User: The target is a bacterial RelE-family toxin from a toxin-antitoxin system. Where does this 69-residue minibinder sit on it?

Target: MASDYELVEYADPEGRPFWELTTSPENSQFQKMMSDPKTKFTARKMINQISKIYDYGLKDVTGTSKLRCIEPKIGLYELKGFDGVNREMVYAICQGVDKIVLLFWFKGHQGSGNISKEIKRAKQLAVIAKQLLGS

Starting binder: MRRDREERRREQRRLYRRAKRFAEANGLSPSDIFLRRPRPDEPPRAGIVDGNRIYEIDDEAIRRIRRAR

The two are predicted to dock like this:
């Protein structure tokens, strides 16, 4: 299944790159979020958060209510959005400001206290993303 | 390598600005724009959201539409 993934390049309004890990252009979660009125504002806020990482550095943005470090050894981060009803969660790899890869998106808040399926999946996808990014 | 990266950034920023002006001129929200590069060796395209549809256009298409007007 690792061979089924690819990185699709995006850019913020200043032309600075970020990537999405996806299996095909038709399965892009980022584009689905942008085309759905329920999630498009959250997707724009995530682009803004990426721009802030570029503007201020990862250290100054981390620890806010919108960006949290999940696993520093592998550079795994959690970007959060709120659409008024549901939390939108995106796990990403951030290895410096110019190596930001969105791994996957899901709705809802995972409970505390247990290793969640989403974090386990994010760690698995992070390995794939790093392989593709480092090539 | 740095020249290529900066050229890519300038290209993408120009496309974003043109796509924003195009959206405004056509009654679309300029905040509904994202940039995507389908392949690393291809020019970027602007995705413009219009309701539940996305139109992807490149810089050449935007320039042609402006000339035809």
């Amino acid at each position: 299944m690792a061979s089924d993934y690819e990185l699709v390049e995006y850019a913020d309004p200043e032309g600075r790159p970020f990537w999405e890990l996806t299996t095909s252009p038709e399965n892009s979660q980022f584009q689905k979020m942008m085309s759905d009125p329920k999630t498009k504002f959250t997707a724009r806020k995530m682009i803004n958060q990426i721009s802030k990482i570029y503007d201020y550095g990862l250290k100054d943005v981390t620890g806010t209510s919108k960006l949290r470090c999940i696993e520093p050894k592998i550079g795994l981060y959690e970007l959060k959005g709120f659409d008024g009803v549901n939390r939108e969660m995106v796990y990403a790899i951030c290895q410096g400001v110019d190596k930001i890869v969105l791994l996957f998106w899901f709705k809802g808040h995972q409970g505390s206290g247990n290793i969640s399926k989403e974090i386990k999946r994010a760690k698995q996808l992070a390995v794939i993303a790093k392989q593709l990014l480092g090539s | 390598m740095r020249r290529d990266r900066e050229e890519r950034r300038r290209e993408q920023r120009r496309l974003y600005r043109r796509a924003k002006r195009f959206a405004e001129a056509n009654g679309l929200s300029p905040s509904d724009i994202f940039l995507r590069r389908p392949r690393p060796d291809e020019p970027p395209r602007a995705g413009i959201v219009d309701g539940n549809r996305i139109y992807e256009i490149d810089d050449e298409a935007i320039r042609r539409i402006r000339r035809a007007r």

Advisor: The binder's first strand pairs with the target strand carrying E9 and A11, while its first helix lies against the neighbouring turn. Other binder residues reach the target helices bearing M34, K40 and R44. All structures and binding effects here come from computation, not experiment.

User: What does L35→F + R37→Y + G51→E do to the binder?

Advisor: L35 and R37 make backbone hydrogen bonds to target A11 and E9 respectively, with R37 adding a salt bridge, and G51 grazes target S35. The modelled interface deteriorates, leaving no reliable pose. Losing the charge pair may contribute.

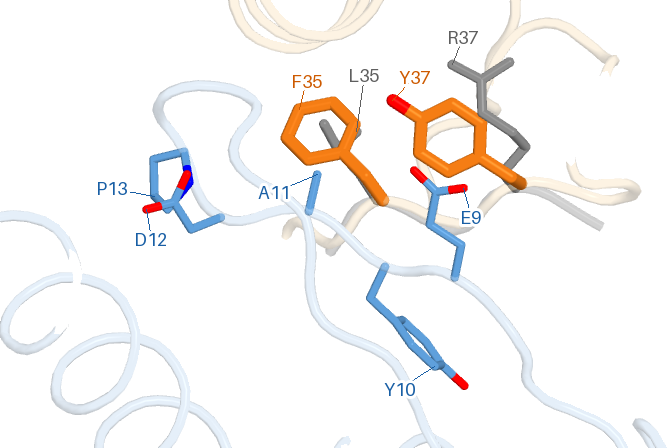
L35→F + R37→Y near target E9 and A11, with old side chains gray, new ones orange and target residues blue. Only one of the repeated predictions is pictured each time, with dashes for its possible hydrogen bonds; the text counts only contacts that most of the models share.

User: And R8→G + R9→K + Y16→F?

Advisor: R8 pairs with target E9, R9 contacts target E14 through R16, and Y16 rests on target P13. Predicted affinity decreases, and the placement becomes uncertain. Glycine removes a charge and may loosen the helix.

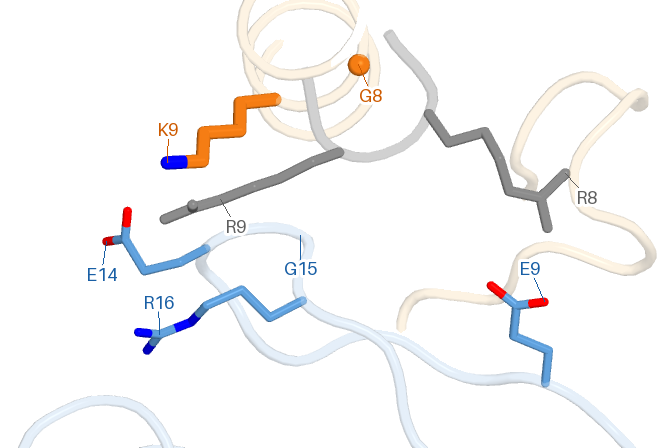
R8→G + R9→K beside target E9, E14 and R16.

User: What about R9→L + Y16→L + R36→Q?

Advisor: R9 and Y16 meet the target's turn, while R36 lies against target V8 and Y10. This is predicted to diminish binding. Without a dependable pose, the cause is unclear.

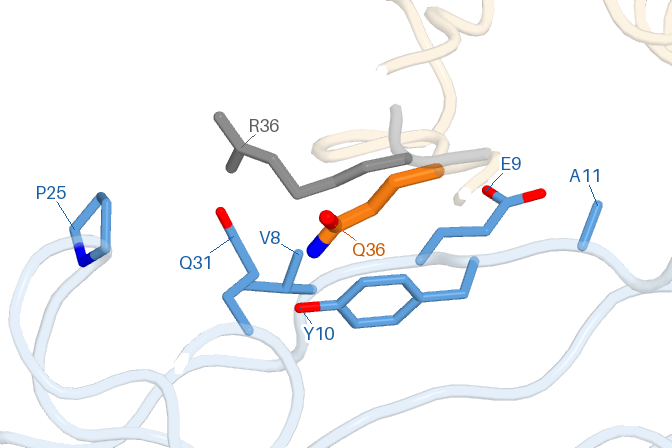
R36→Q near target V8 and Y10.

User: How does S31→A + F34→G + P38→L fare?

Advisor: S31 hydrogen-bonds to target R44, F34 nestles among target Y10, F30, Q31 and M34, and P38 has no lasting partner. The result is a predicted loss, with docking unresolved. Glycine probably leaves that largely hydrophobic patch uncovered.

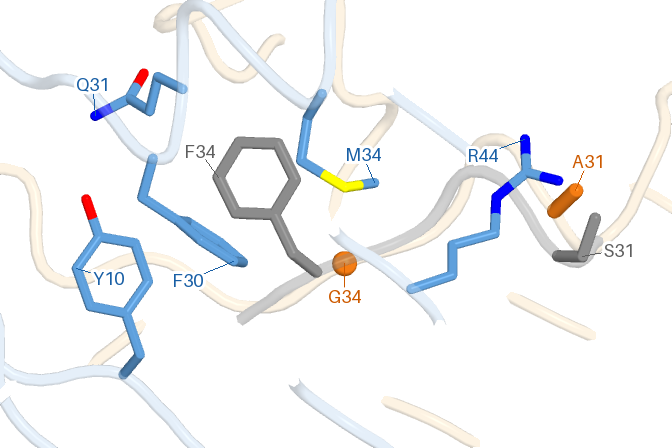
S31→A + F34→G with target Y10, F30, M34 and R44.

User: And R9→E + Y16→R + R37→K?

Advisor: R9 and Y16 touch the target's turn, and R37 pairs with target E9. The swaps are expected to reduce affinity. Glutamate might seem suited to nearby target R16, but no trustworthy pose emerges to explain the result.

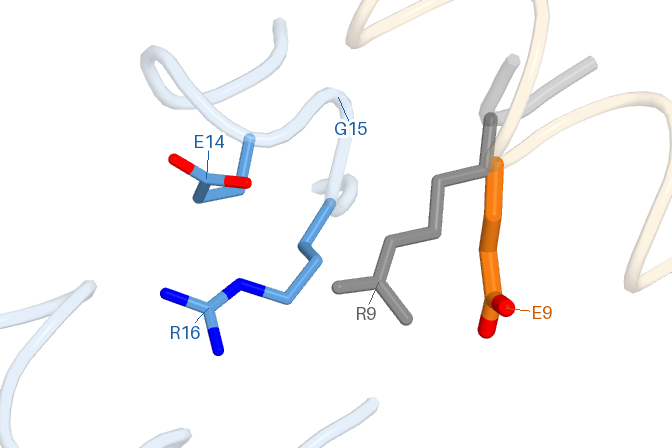
R9→E beside target E14, G15 and R16.

User: What happens with Y16→W + D32→W + L35→N?

Advisor: Y16 touches target P13, D32 forms salt bridges with target K40 and R44, and L35 meets target A11. Predicted affinity decreases, with no clear placement. Removing the acid from between two basic partners is one plausible cause.

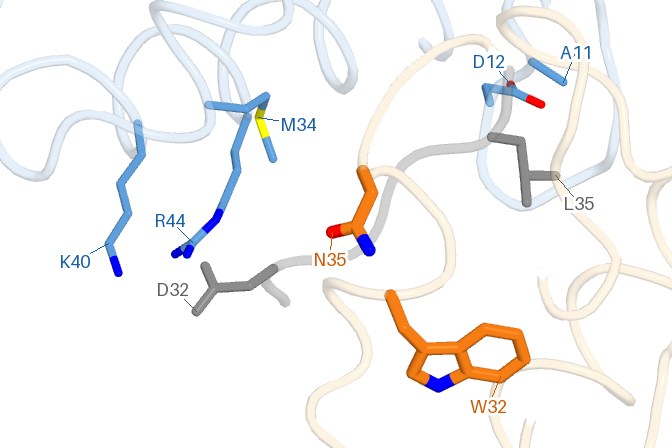
D32→W + L35→N near target A11, K40 and R44.

User: What about R9→I + F34→L + V49→I?

Advisor: R9 bonds to the backbone of target E14 but sits near the target's positive R16. F34 covers the hydrophobic patch, and V49 touches target M34. The modelled interface improves greatly, making this the running best. I9 lies against target G15, R16 and P17, L34 against target Y10, F30 and M34, and I49 against target M34. Reduced charge repulsion and a better hydrophobic fit may both help, though no swap is isolated.

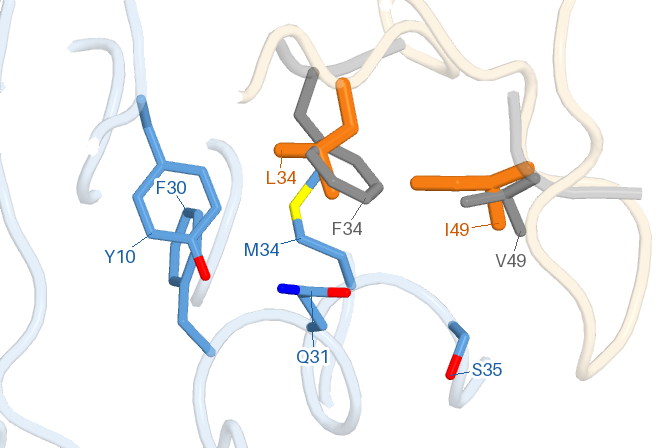
F34→L + V49→I against target Y10, F30 and M34.

User: From there, what does R5→L + I9→L + Q12→D do?

Advisor: R5 skims target P17, Y54 and D98, I9 covers the target's turn, and Q12 touches target A11 and bonds to the backbone of target G15. Predicted affinity decreases sharply, and the pose is uncertain. Aspartate may be repelled by target E9.

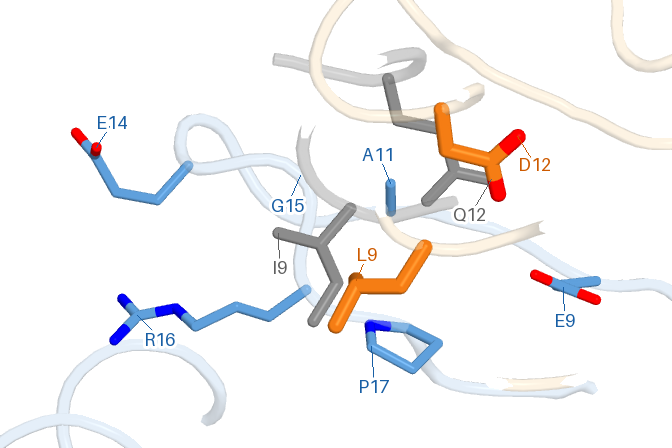
I9→L + Q12→D near target E9, G15 and R16.

User: And Q12→H + S31→A + P38→L?

Advisor: Q12 meets target A11 and G15, S31 bonds to target R44, and P38 lacks a regular partner. This is predicted to boost binding and becomes the running best. H12 keeps glutamine's contacts, adds a hydrogen bond to target E9 and reaches target P17. A31 bonds to target R44 through its backbone, and L38 touches target P25, although L35 loses its backbone bond to target A11. The added contacts probably outweigh that, but the credit cannot be divided.

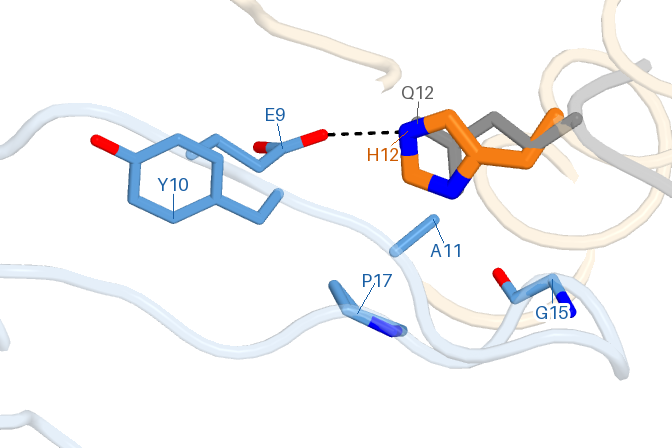
Q12→H among target E9, A11, G15 and P17.

User: How does that design take R2→Y + L35→F + R37→L?

Advisor: R2 has no stable contact, L35 touches target A11, and R37 holds target E9. A large predicted loss follows, without a credible pose. As in round 1, extra bulk at 35 or the missing charge at 37 could disturb strand pairing.

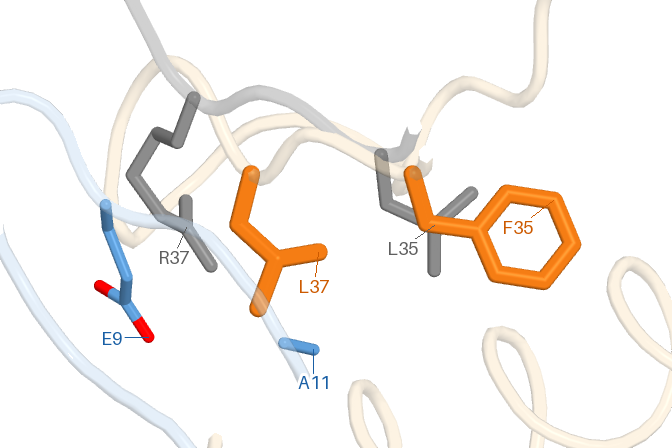
L35→F + R37→L beside target E9 and A11.

User: What about R5→K + D32→W + L38→V?

Advisor: R5 now makes a salt bridge and a hydrogen bond with target D98. D32 pairs with target K40 and R44, and L38 touches target P25. The modelled interface deteriorates markedly. K5 keeps the salt bridge but not the hydrogen bond, and V38 still reaches target P25. W32 leans on target M34, K40, F41 and R44, which may be poor compensation for aspartate's salt bridges.

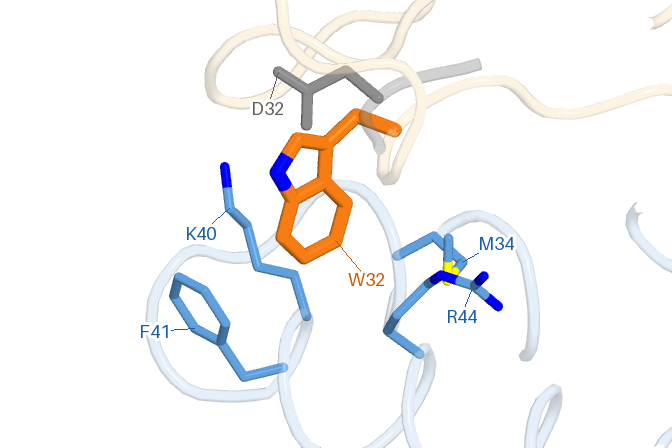
D32→W among target M34, K40, F41 and R44.

User: And R5→A + I9→R + I49→V?

Advisor: R5 holds target D98, I9 touches target G15 and R16, and I49 meets target M34 and S35. This round is expected to reduce affinity. A5 loses its partner, R9 brings positive charge back beside target R16, and V49 trades target S35 for K40. H12 also loses its hydrogen bonds, so several causes are possible.

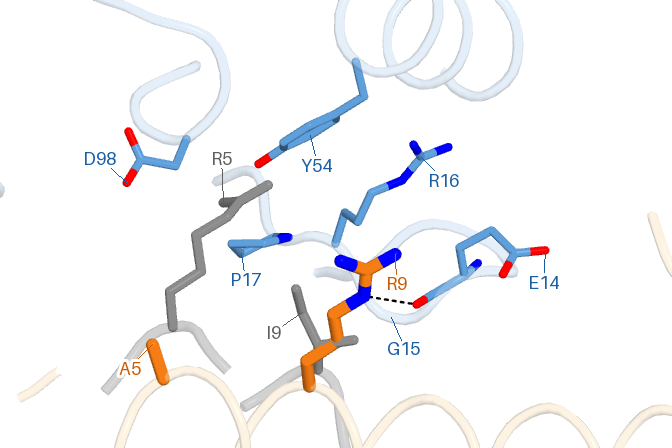
R5→A + I9→R near target G15, R16 and D98.

User: What comes of R5→P + R13→G + L38→V?

Advisor: R5 and R13 pair with target D98 and E14 respectively, while L38 meets target P25. Predicted affinity decreases steeply. V38 keeps its contact, but both salt bridges vanish, and proline and glycine probably destabilize the helix.

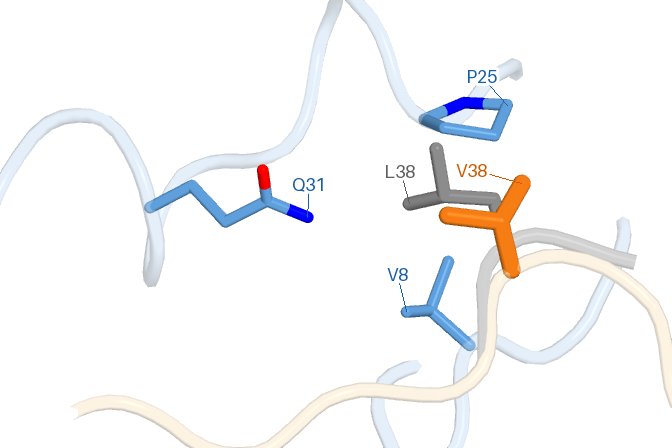
L38→V near target V8, P25 and Q31.

User: And M1→W + I9→S + H12→F?

Advisor: M1 has no settled partner, I9 rests on the target's turn, and H12 hydrogen-bonds to target E9 and G15. The modelled interface deteriorates. W1 stays unengaged, and S9 exchanges packing for a bond to the backbone of target G15. F12 retains most of histidine's packing but cannot make its hydrogen bonds, which may matter.

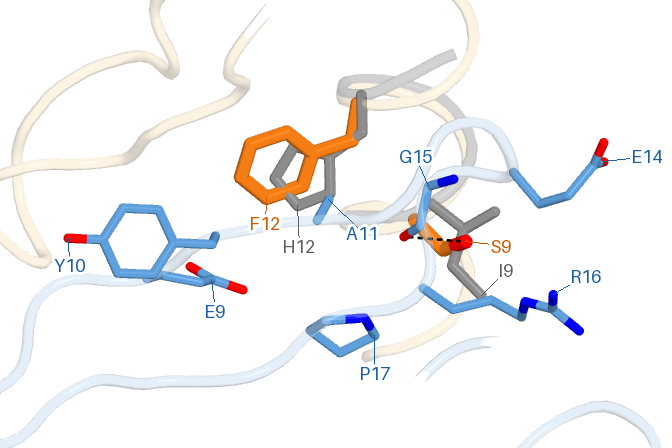
I9→S + H12→F beside target E9, A11 and G15.

User: How about I9→R + H12→E + L38→I?

Advisor: I9 touches target G15 and R16, H12 bonds to target E9 and G15, and L38 contacts target P25. The combination is predicted to diminish binding substantially, and no convincing pose remains. Like charges may be responsible, with arginine near target R16 and glutamate near target E9.

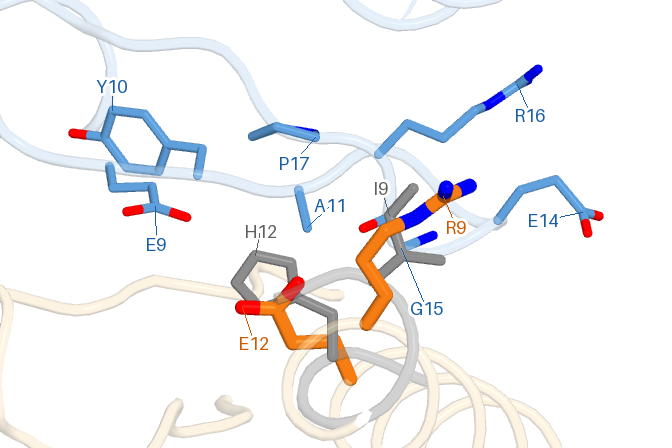
I9→R + H12→E with target E9, G15 and R16.

User: What does R2→P + L38→R + I54→V do?

Advisor: R2 is unengaged, L38 meets target P25, and I54 lies against target Q31 and S35. The predicted loss is large. The binder shifts, and none of the new residues holds a steady contact, suggesting that the two hydrophobic side chains help position it.

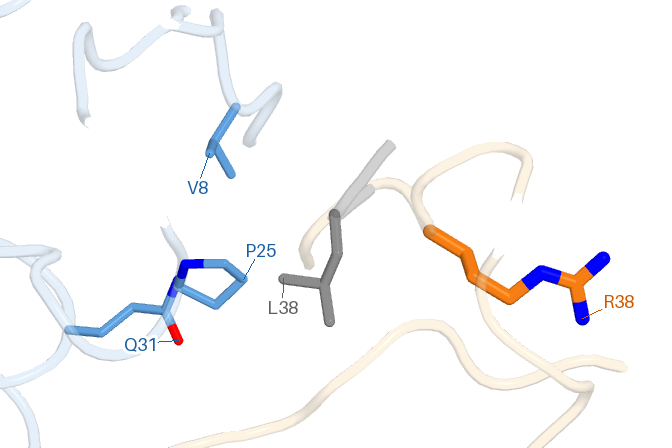
L38→R near target V8, P25 and Q31.

User: And R2→Q + L34→D + R37→Y?

Advisor: R2 lacks a partner, L34 touches target Y10, and R37 pairs with target E9. Predicted affinity decreases greatly, and the docking is uncertain. Placing a charge against the hydrophobic patch while removing a salt bridge is probably costly.

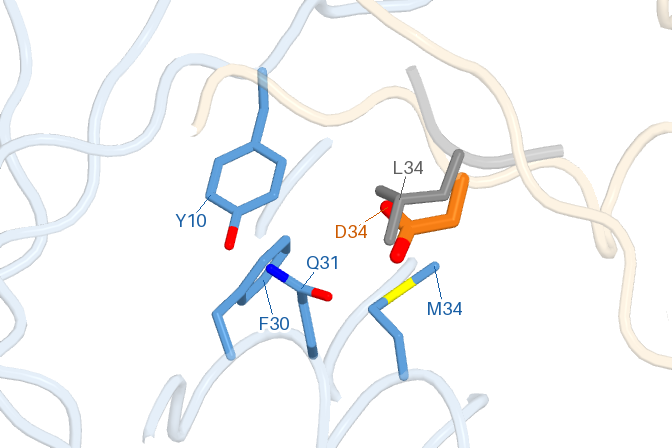
L34→D among target Y10, F30, Q31 and M34.

User: What about R5→A + E42→D + I49→V?

Advisor: R5 holds target D98, E42 has no persistent contact, and I49 spans target M34 and S35. These swaps are expected to reduce affinity considerably. A5 lets go, D42 adds no contact, and V49 touches only target M34. Those losses may contribute, but they do not explain why this fares worse than round 12, which shares two swaps.

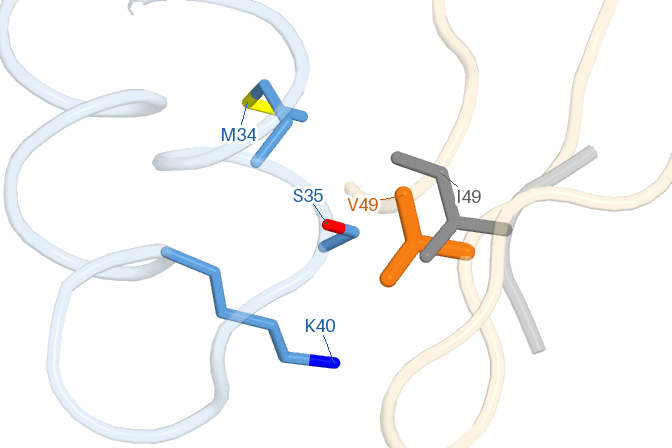
I49→V beside target M34, S35 and K40.

User: And D32→E + L34→V + L35→R?

Advisor: D32 pairs with target K40 and R44, while L34 and L35 touch target Y10 and A11 respectively. The modelled interface deteriorates severely, and the binder cannot be placed reliably. Altered reach at 32 or 34, or the new charge at 35, could be responsible.

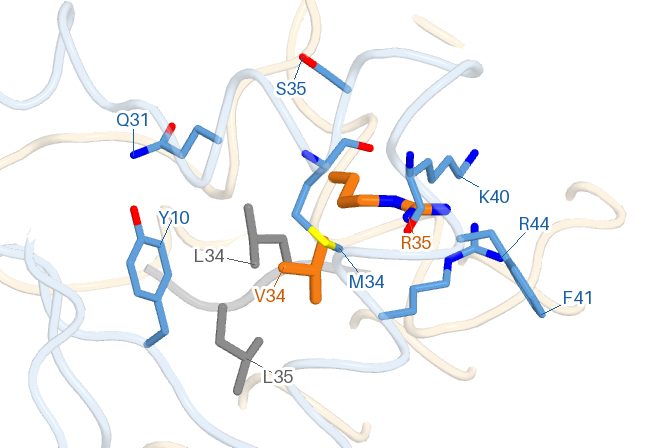
L34→V + L35→R with target Y10, Q31 and M34.

User: Which design comes out best overall?

Advisor: The round 9 design, carrying R9→I + Q12→H + S31→A + F34→L + P38→L + V49→I. It shows a large predicted gain over the start, and its interface is modelled with confidence.

Final binder: MRRDREERIREHRRLYRRAKRFAEANGLSPADILLRRLRPDEPPRAGIIDGNRIYEIDDEAIRRIRRAR

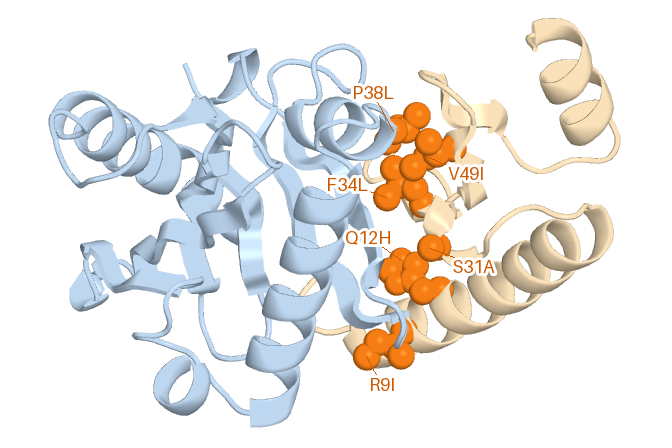
The final complex, with the target pale blue, the binder pale orange and side chains that differ from the start as orange spheres.

User: What does this target want from a binder?

Advisor: The swaps come in groups, so individual preferences are inferences. The predictions favor complementary charges: binder R8 and R37 at target E9, binder R13 at target E14, binder R5 at target D98, and binder D32 at target K40 and R44. R37 also supplies backbone pairing, and histidine at binder position 12 combines packing with hydrogen bonds to target E9 and G15.

Elsewhere they favor medium-sized aliphatic side chains: binder I9 on the target's turn, L34 and L35 on target Y10 and A11, L38 on target P25, and I49 and I54 along the target helix from Q31 to S35.

They disfavor removing salt bridges, putting acids at binder positions 12 or 34, placing positive charge beside target R16, shrinking the aliphatic contacts, and introducing glycine or proline into the binder's first helix.